Editing a minibinder against a 14 kDa phosphohistidine phosphatase

The site on this target mixes aromatic and aliphatic side chains with charged groups and glycine-rich loop backbone. A binder has to cover the nonpolar parts while leaving each polar group with either water or a suitable partner. The target is the 14 kDa phosphohistidine phosphatase from Prymnesiophyceae, and the sequence used may be one domain of the protein.

Target sequence: MSVSPSLFESARAVDIDVGVFKYVLINMSDNRTLRARKLVRGYNGCEFHADVLSLATTRLVDPNITLNCVGGGRINHDAEHKKIHIYGYSQGFGRADHASATELCREAFGADYTLTWSDEGY

Starting minibinder, 75 residues: MRYTPEEVYRILEEYARKGDELELMRFLEKNADNPGLVVFVEDKGEYHIIRLYTKDPETGELKPLGEPIRVRKNQ

All structures and outcomes here are computed from models of the complex, and none is measured. Each mutant is made from the best design so far, called the template, and compared with it. Edited positions always belong to the binder.

1. K to H at position 73. In the template this loop lysine hydrogen bonds to target N68. Predicted affinity falls, and K73 stays. The mutant has no reliable placement on the target. Histidine is shorter and less flexible than lysine and may fit this spot poorly, but the result does not show that the hydrogen bond itself is needed.

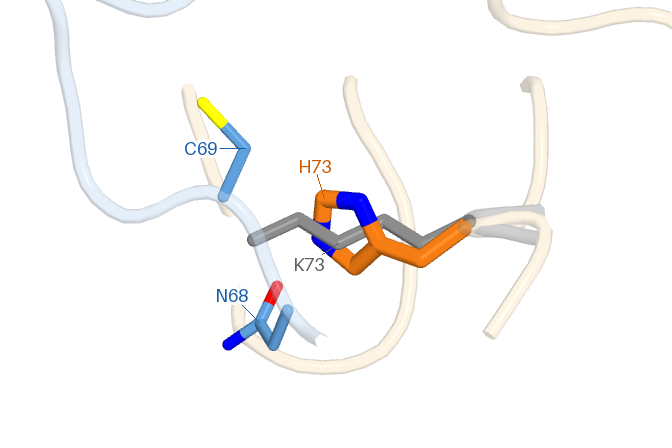
K to H at position 73, laid onto the template's pose, with the old side chain gray, the new one orange, and target N68 and C69 blue. These views use one predicted model apiece and draw its polar contacts as dashes; the description keeps to bonds found in a majority of the models.

2. E to F at position 29. This helix 2 glutamate forms a salt bridge with target K22, lies against target F48, and hydrogen bonds to target Y122 and to both the side chain and backbone of target H49. The mutant is predicted to bind more weakly and is set aside. Its position on the target is uncertain, probably because a phenyl ring can replace neither the charge nor the hydrogen bonds of a carboxylate.

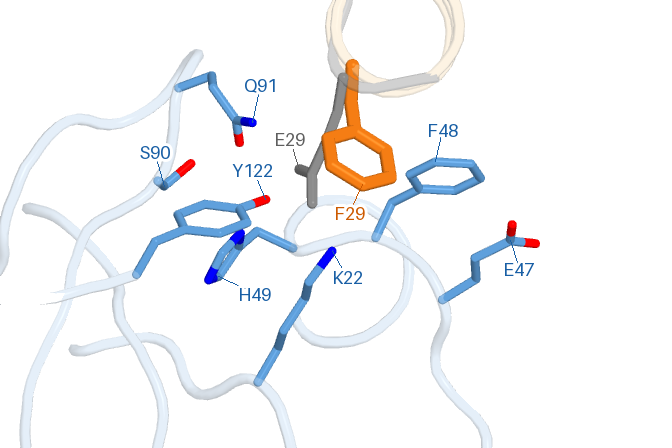
E to F at position 29, overlaid on the template's pose near target K22, F48, H49 and Y122.

3. R to E at position 72. The arginine, on strand 4, makes no consistent contact with the target. Predicted affinity rises sharply, and this mutant becomes the template. E72 has no consistent contact either, although binder Q75 now rests against target L53. The contacts do not readily explain so large a gain. The charge reversal may act indirectly, through the binder's overall charge or the arrangement of its tail.

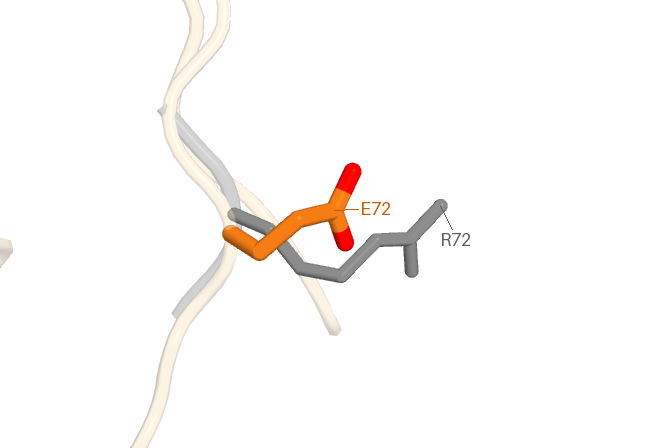
R to E at position 72, with no target residue near enough to be drawn.

4. E to F at position 29, now with E72 present. The glutamate again engages target K22, F48, H49 and Y122. The calculation strongly disfavors the mutant, so the template is unchanged. No dependable bound arrangement emerges. The gain from position 72 apparently cannot make up for removing this cluster of polar bonds.

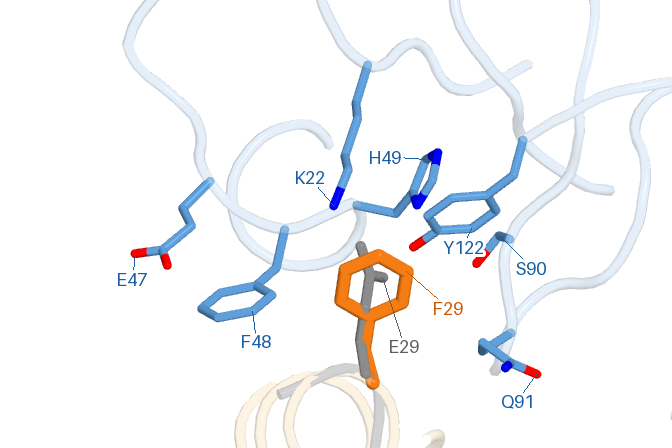
E to F at position 29, superimposed on the template's pose beside target K22, F48, H49 and Y122.

5. M to L at position 25. The methionine extends from helix 2 onto target G92 and F93. This mutant is inferior by the score, and M25 is retained. The binder docks differently, with L25 against target A99 and W117. Although both side chains are hydrophobic, branched leucine may be unable to follow the original loop surface as the longer, flexible methionine does.

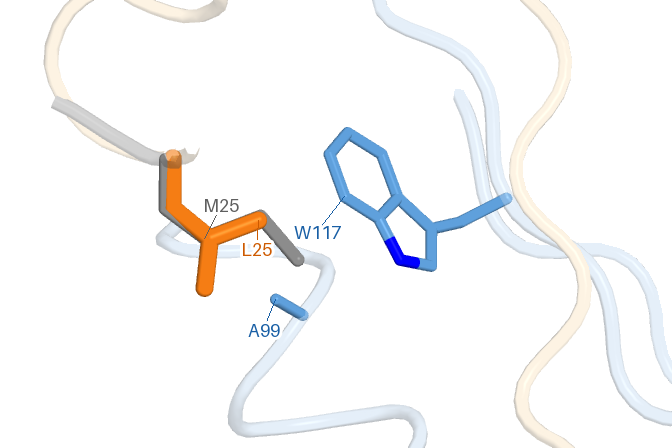
M to L at position 25, with the earlier binder laid onto the mutant's pose near target A99 and W117.

6. L to A at position 22 and D to G at position 43. On helix 2, L22 sits against target L53 and S54, while D43 on strand 1 only grazes target C69. Predicted affinity falls steeply, and neither edit is kept. The model cannot place the binder with confidence. Alanine gives up nonpolar surface and glycine may loosen the strand, so either or both could be responsible.

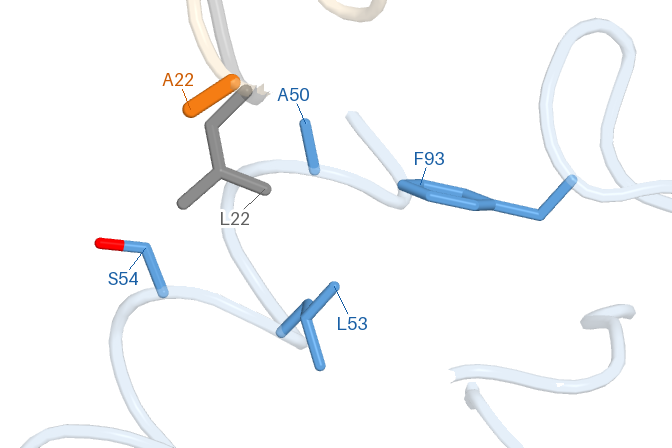
L to A at position 22, shown in the template's pose with target A50, L53, S54 and F93.

7. V to K at position 41. This strand 1 valine lies against target G92. The mutant is predicted to bind much more weakly, and the valine stays. There is no trustworthy pose to inspect. Glycine allows a close approach to the target's backbone, which likely suits a compact nonpolar group better than a long, charged one that needs water.

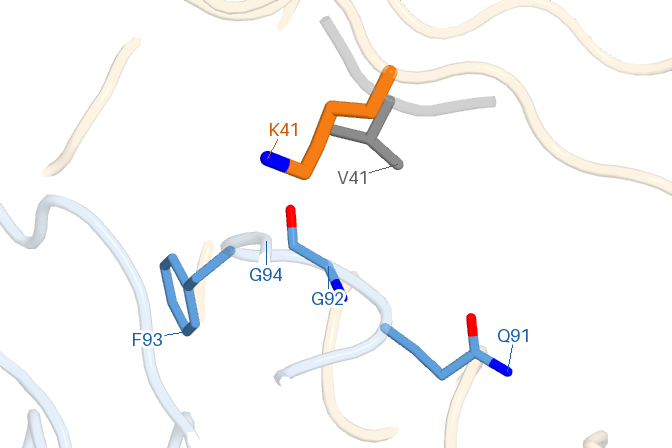
V to K at position 41, laid onto the template's pose by target Q91, G92, F93 and G94.

8. E to M at position 21. The glutamate, on helix 2, makes only glancing contact with target F93. The calculation favors this mutant, which becomes the template. M21 packs against the F93 ring. Elsewhere, binder L28 gains contact with target Q91, and binder Q75 leaves target L53. The likely benefit is that a pliable nonpolar chain covers an aromatic surface better than a carboxylate can.

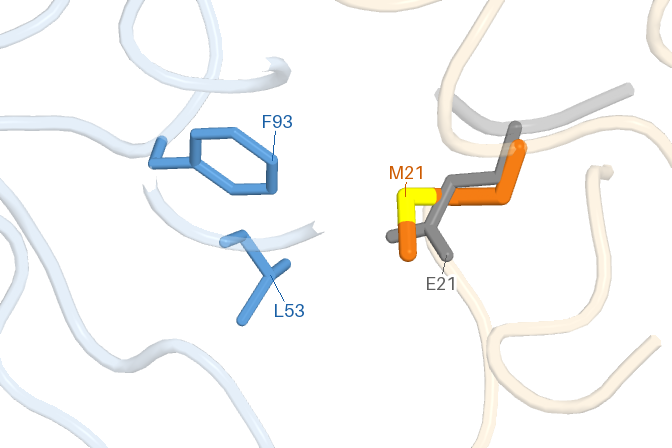
E to M at position 21, with target L53 and F93.

9. R to S at position 26 and E to M at position 29. Both helix 2 residues touch target F48. R26 also forms a salt bridge with target D51, and E29 bonds to target K22, H49 and Y122. The pair is far inferior by the score and is dropped. The binder has no well-defined position. Removing both salt bridges is a plausible cause, though the cost of each edit cannot be separated.

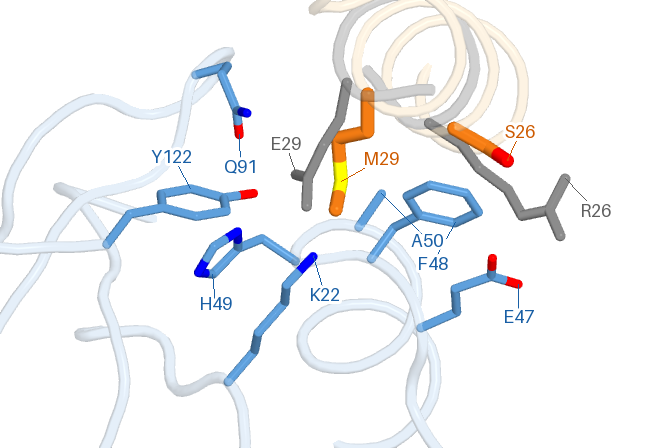
R to S at position 26 and E to M at position 29, overlaid on the template's pose near target K22, F48, H49 and Y122.

10. R to E at position 26 and A to S at position 32. The arginine lies along target F48 and pairs with target D51, and the loop alanine touches target Q91. Predicted affinity falls a long way, leaving the template as it is. The complex is not reliably modelled. A glutamate facing D51 would be expected to turn attraction into repulsion, but the serine may contribute too.

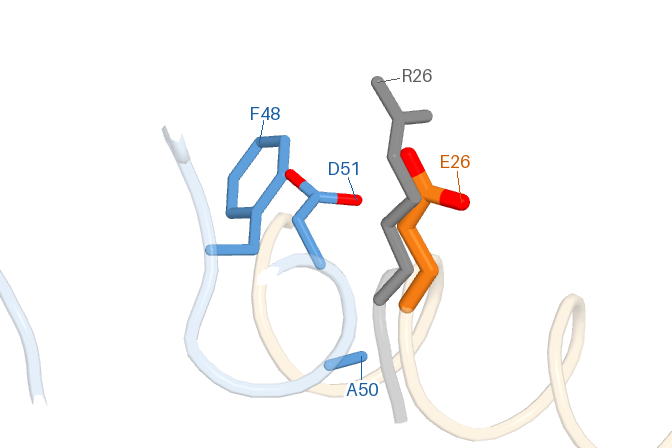
R to E at position 26, set in the template's pose with target F48, A50 and D51.

11. K to V at position 30. This helix 2 lysine rests on target F48. The mutant is heavily disfavored by the calculation, and K30 remains. Its docking is too uncertain to assign contacts. Lysine's long hydrocarbon stem can lie along an aromatic ring, whereas valine may fall short and is also less suited to a helix.

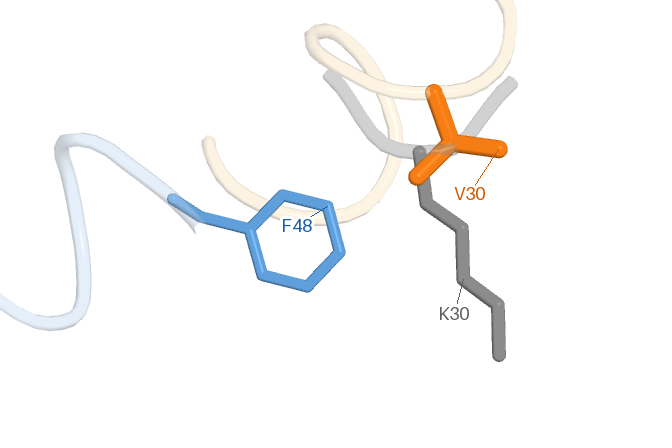
K to V at position 30, with target F48.

12. E to D at position 29. The glutamate pairs with target K22, packs against target F48 and H49, and hydrogen bonds to target H49 and Y122. The mutant is predicted to bind more weakly and is not carried forward. D29 preserves the packing and the bonds to H49, but loses K22 and Y122. Because the charge is unchanged, reach is the likely issue: aspartate is one methylene shorter.

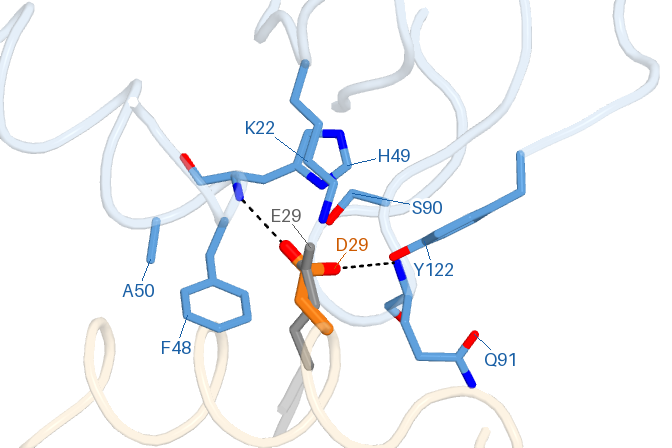
E to D at position 29, with target K22, F48, H49 and Y122.

13. L to V at position 28. The leucine, on helix 2, lies against target Q91. Predicted affinity rises, and V28 enters the template. The valine only brushes target Q91 and G92, so the contacts offer no clear explanation. A smaller side chain may let the helix settle more comfortably beside this loop.

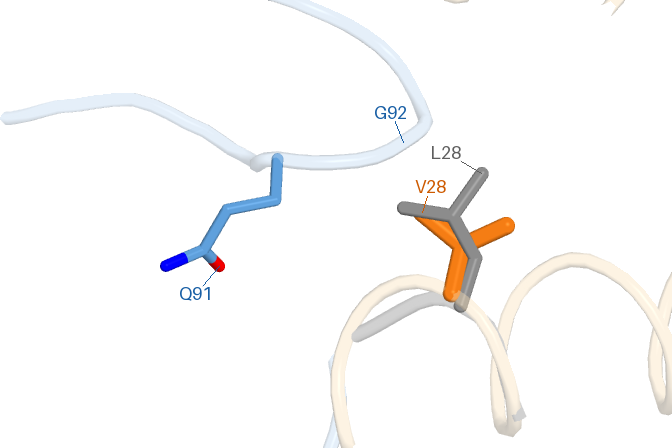
L to V at position 28, with target Q91 and G92.

14. E to R at position 29. The glutamate still contacts target K22, F48, H49 and Y122. By the score this mutant is far inferior, and E29 is kept. No convincing bound pose is found. Arginine probably repels K22, and it offers hydrogen bond donors where the H49 backbone is served by an acceptor.

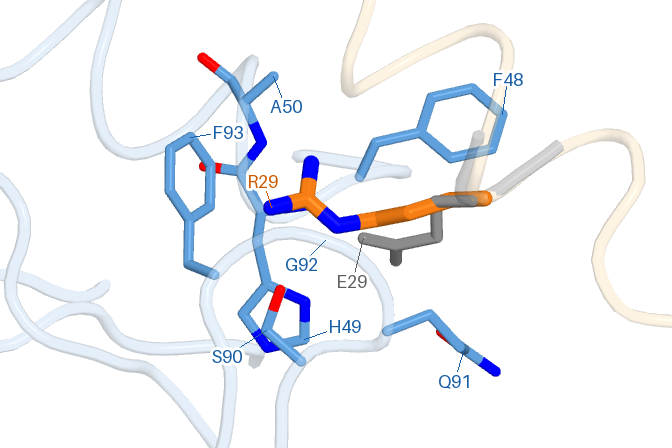
E to R at position 29, superimposed on the template's pose near target F48, H49, S90 and Q91.

15. V to H at position 39. This strand 1 valine has no persistent contact with the target. Predicted affinity is essentially unchanged, and the template keeps V39. H39 packs against target Q91 and hydrogen bonds to its backbone, and binder E29 also gains contact with Q91. The new bond may only repay the cost of taking these polar groups out of water.

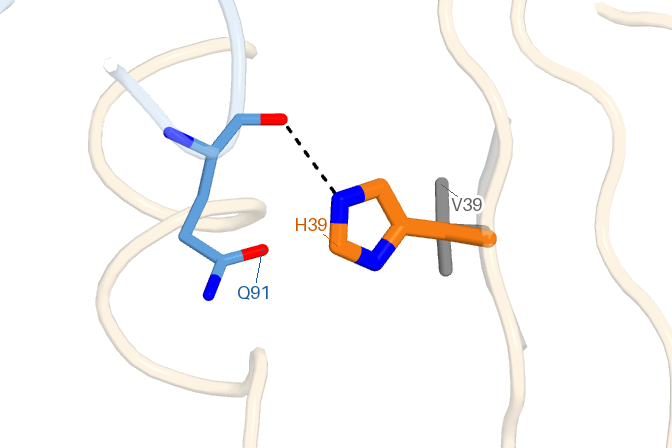
V to H at position 39, with target Q91.

16. V to H at position 39 and K to E at position 44. Neither strand 1 residue is in steady contact with the target. This mutant is predicted to bind more tightly, and both edits join the template. H39 packs against target Q91 and hydrogen bonds to its backbone and side chain, while E44 makes no lasting contact. Binder E29 gains packing on target Q91 but loses its bond to target Y122. Binder H48 now meets target F93, and binder K73 loses its hydrogen bond to target N68. Since H39 alone is neutral, E44 appears to make the difference, perhaps through charge or a small shift of the sheet. Whether it would help without H39 is untested.

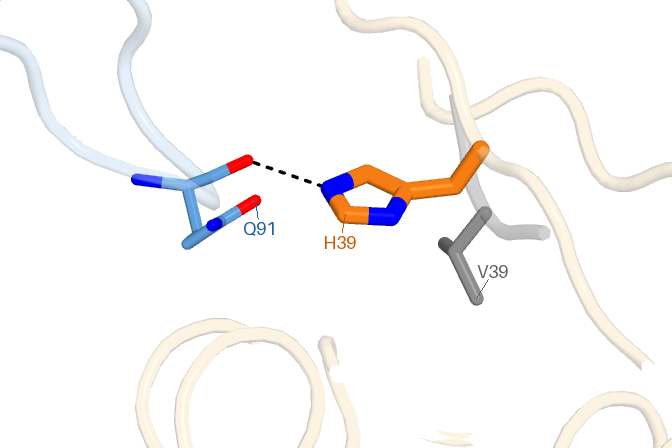
V to H at position 39, shown beside target Q91.

17. K to T at position 73. In the current template the lysine leans on target N68. The calculation rates the mutant about equal, so K73 stays. T73 both packs against N68 and hydrogen bonds to it. The backbone of binder N74 also bonds to N68, and binder V28 and Q75 gain contact with target G92 and T57, respectively. Most of these additions involve the binder's tail, where exposure to water and mobility may limit their value.

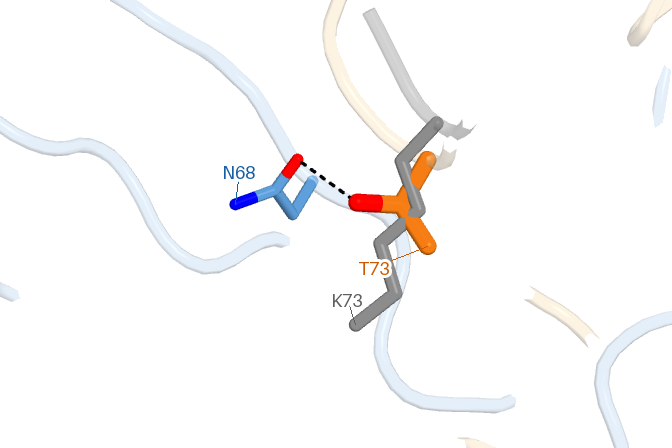
K to T at position 73, with target N68.

18. D to N at position 43. The strand 1 aspartate is in marginal contact with target V70. Predicted affinity holds about level, and the edit is not adopted. N43 lightly touches target F93 instead. This position seems to lie at the rim of the interface, where its charge matters little.

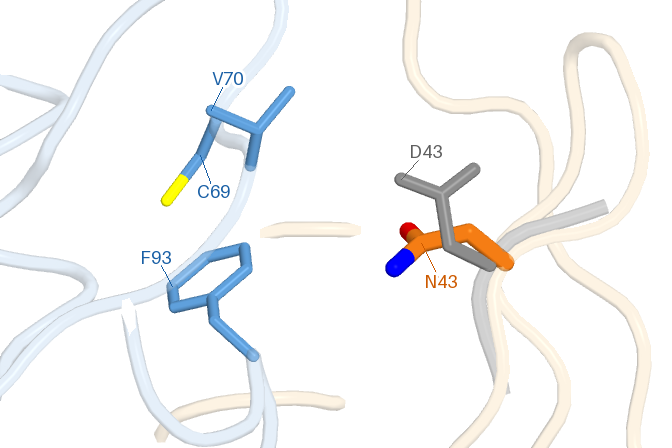
D to N at position 43, with target C69, V70 and F93.

19. E to L at position 29. The glutamate forms its salt bridge with target K22, hydrogen bonds to the backbone and side chain of target H49, and lies against target F48 and Q91. The mutant is predicted to bind far more weakly, and the template stands. Its placement is unresolved. Leucine supplies similar bulk without any acceptor, and would likely leave K22 and H49 without a partner.

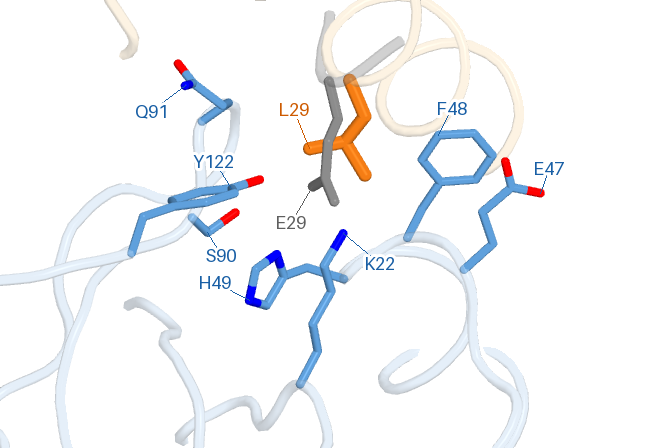
E to L at position 29, laid onto the template's pose near target K22, F48, H49 and Q91.

The best design overall is mutant 16, which is far superior to the start by the score and has a confidently predicted interface. It carries E to M at position 21, L to V at position 28, V to H at position 39, K to E at position 44 and R to E at position 72.

Final sequence: MRYTPEEVYRILEEYARKGDMLELMRFVEKNADNPGLVHFVEDEGEYHIIRLYTKDPETGELKPLGEPIRVEKNQ

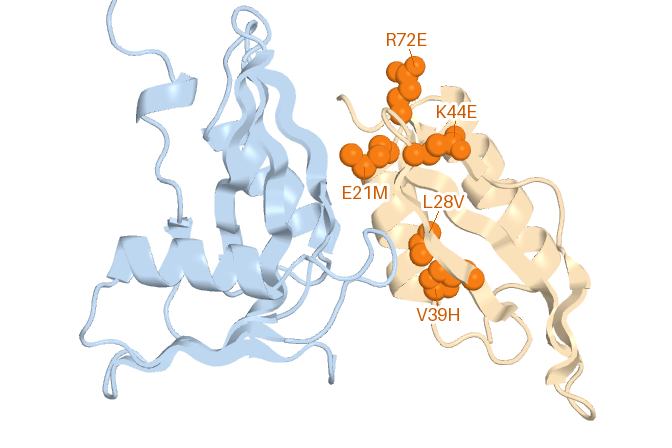
The whole final complex, with the target pale blue, the binder pale orange, and side chains that differ from the start as orange spheres.

The predictions favor a binder that presents helix 2 to this target, with glutamate at position 29 reaching both target K22 and H49. Aromatic, aliphatic and positive replacements are all disfavored there, as is the shorter aspartate. Next to it, the long side chains of binder R26 and K30 cover target F48, and R26 pairs with target D51. Valine at position 30 is strongly disfavored, while the evidence for R26 comes only from paired edits.

Over target G92 and F93, the calculation favors nonpolar side chains of suitable shape: methionine at binder positions 21 and 25, and valine at 41. Leucine at 25 and lysine at 41 are the substitutions to avoid. Binder L22 covers target A50, L53 and S54, although no single edit tests its importance. Beside target Q91, valine is preferred to leucine at binder position 28, A32 adds packing, and H39 supplies hydrogen bonds that come with a predicted gain only when E44 is also present.

Away from the contact surface, the predictions favor glutamate over the original basic residue at position 72 and, alongside H39, at 44. At the rim, position 43 tolerates asparagine and position 73 tolerates threonine, though histidine at 73 is disfavored in the starting design. Extra contacts at these edges do not by themselves raise predicted affinity, so the calculation favors preserving the polar bonds of E29 and the close packing over target F48 and F93 ahead of enlarging the interface.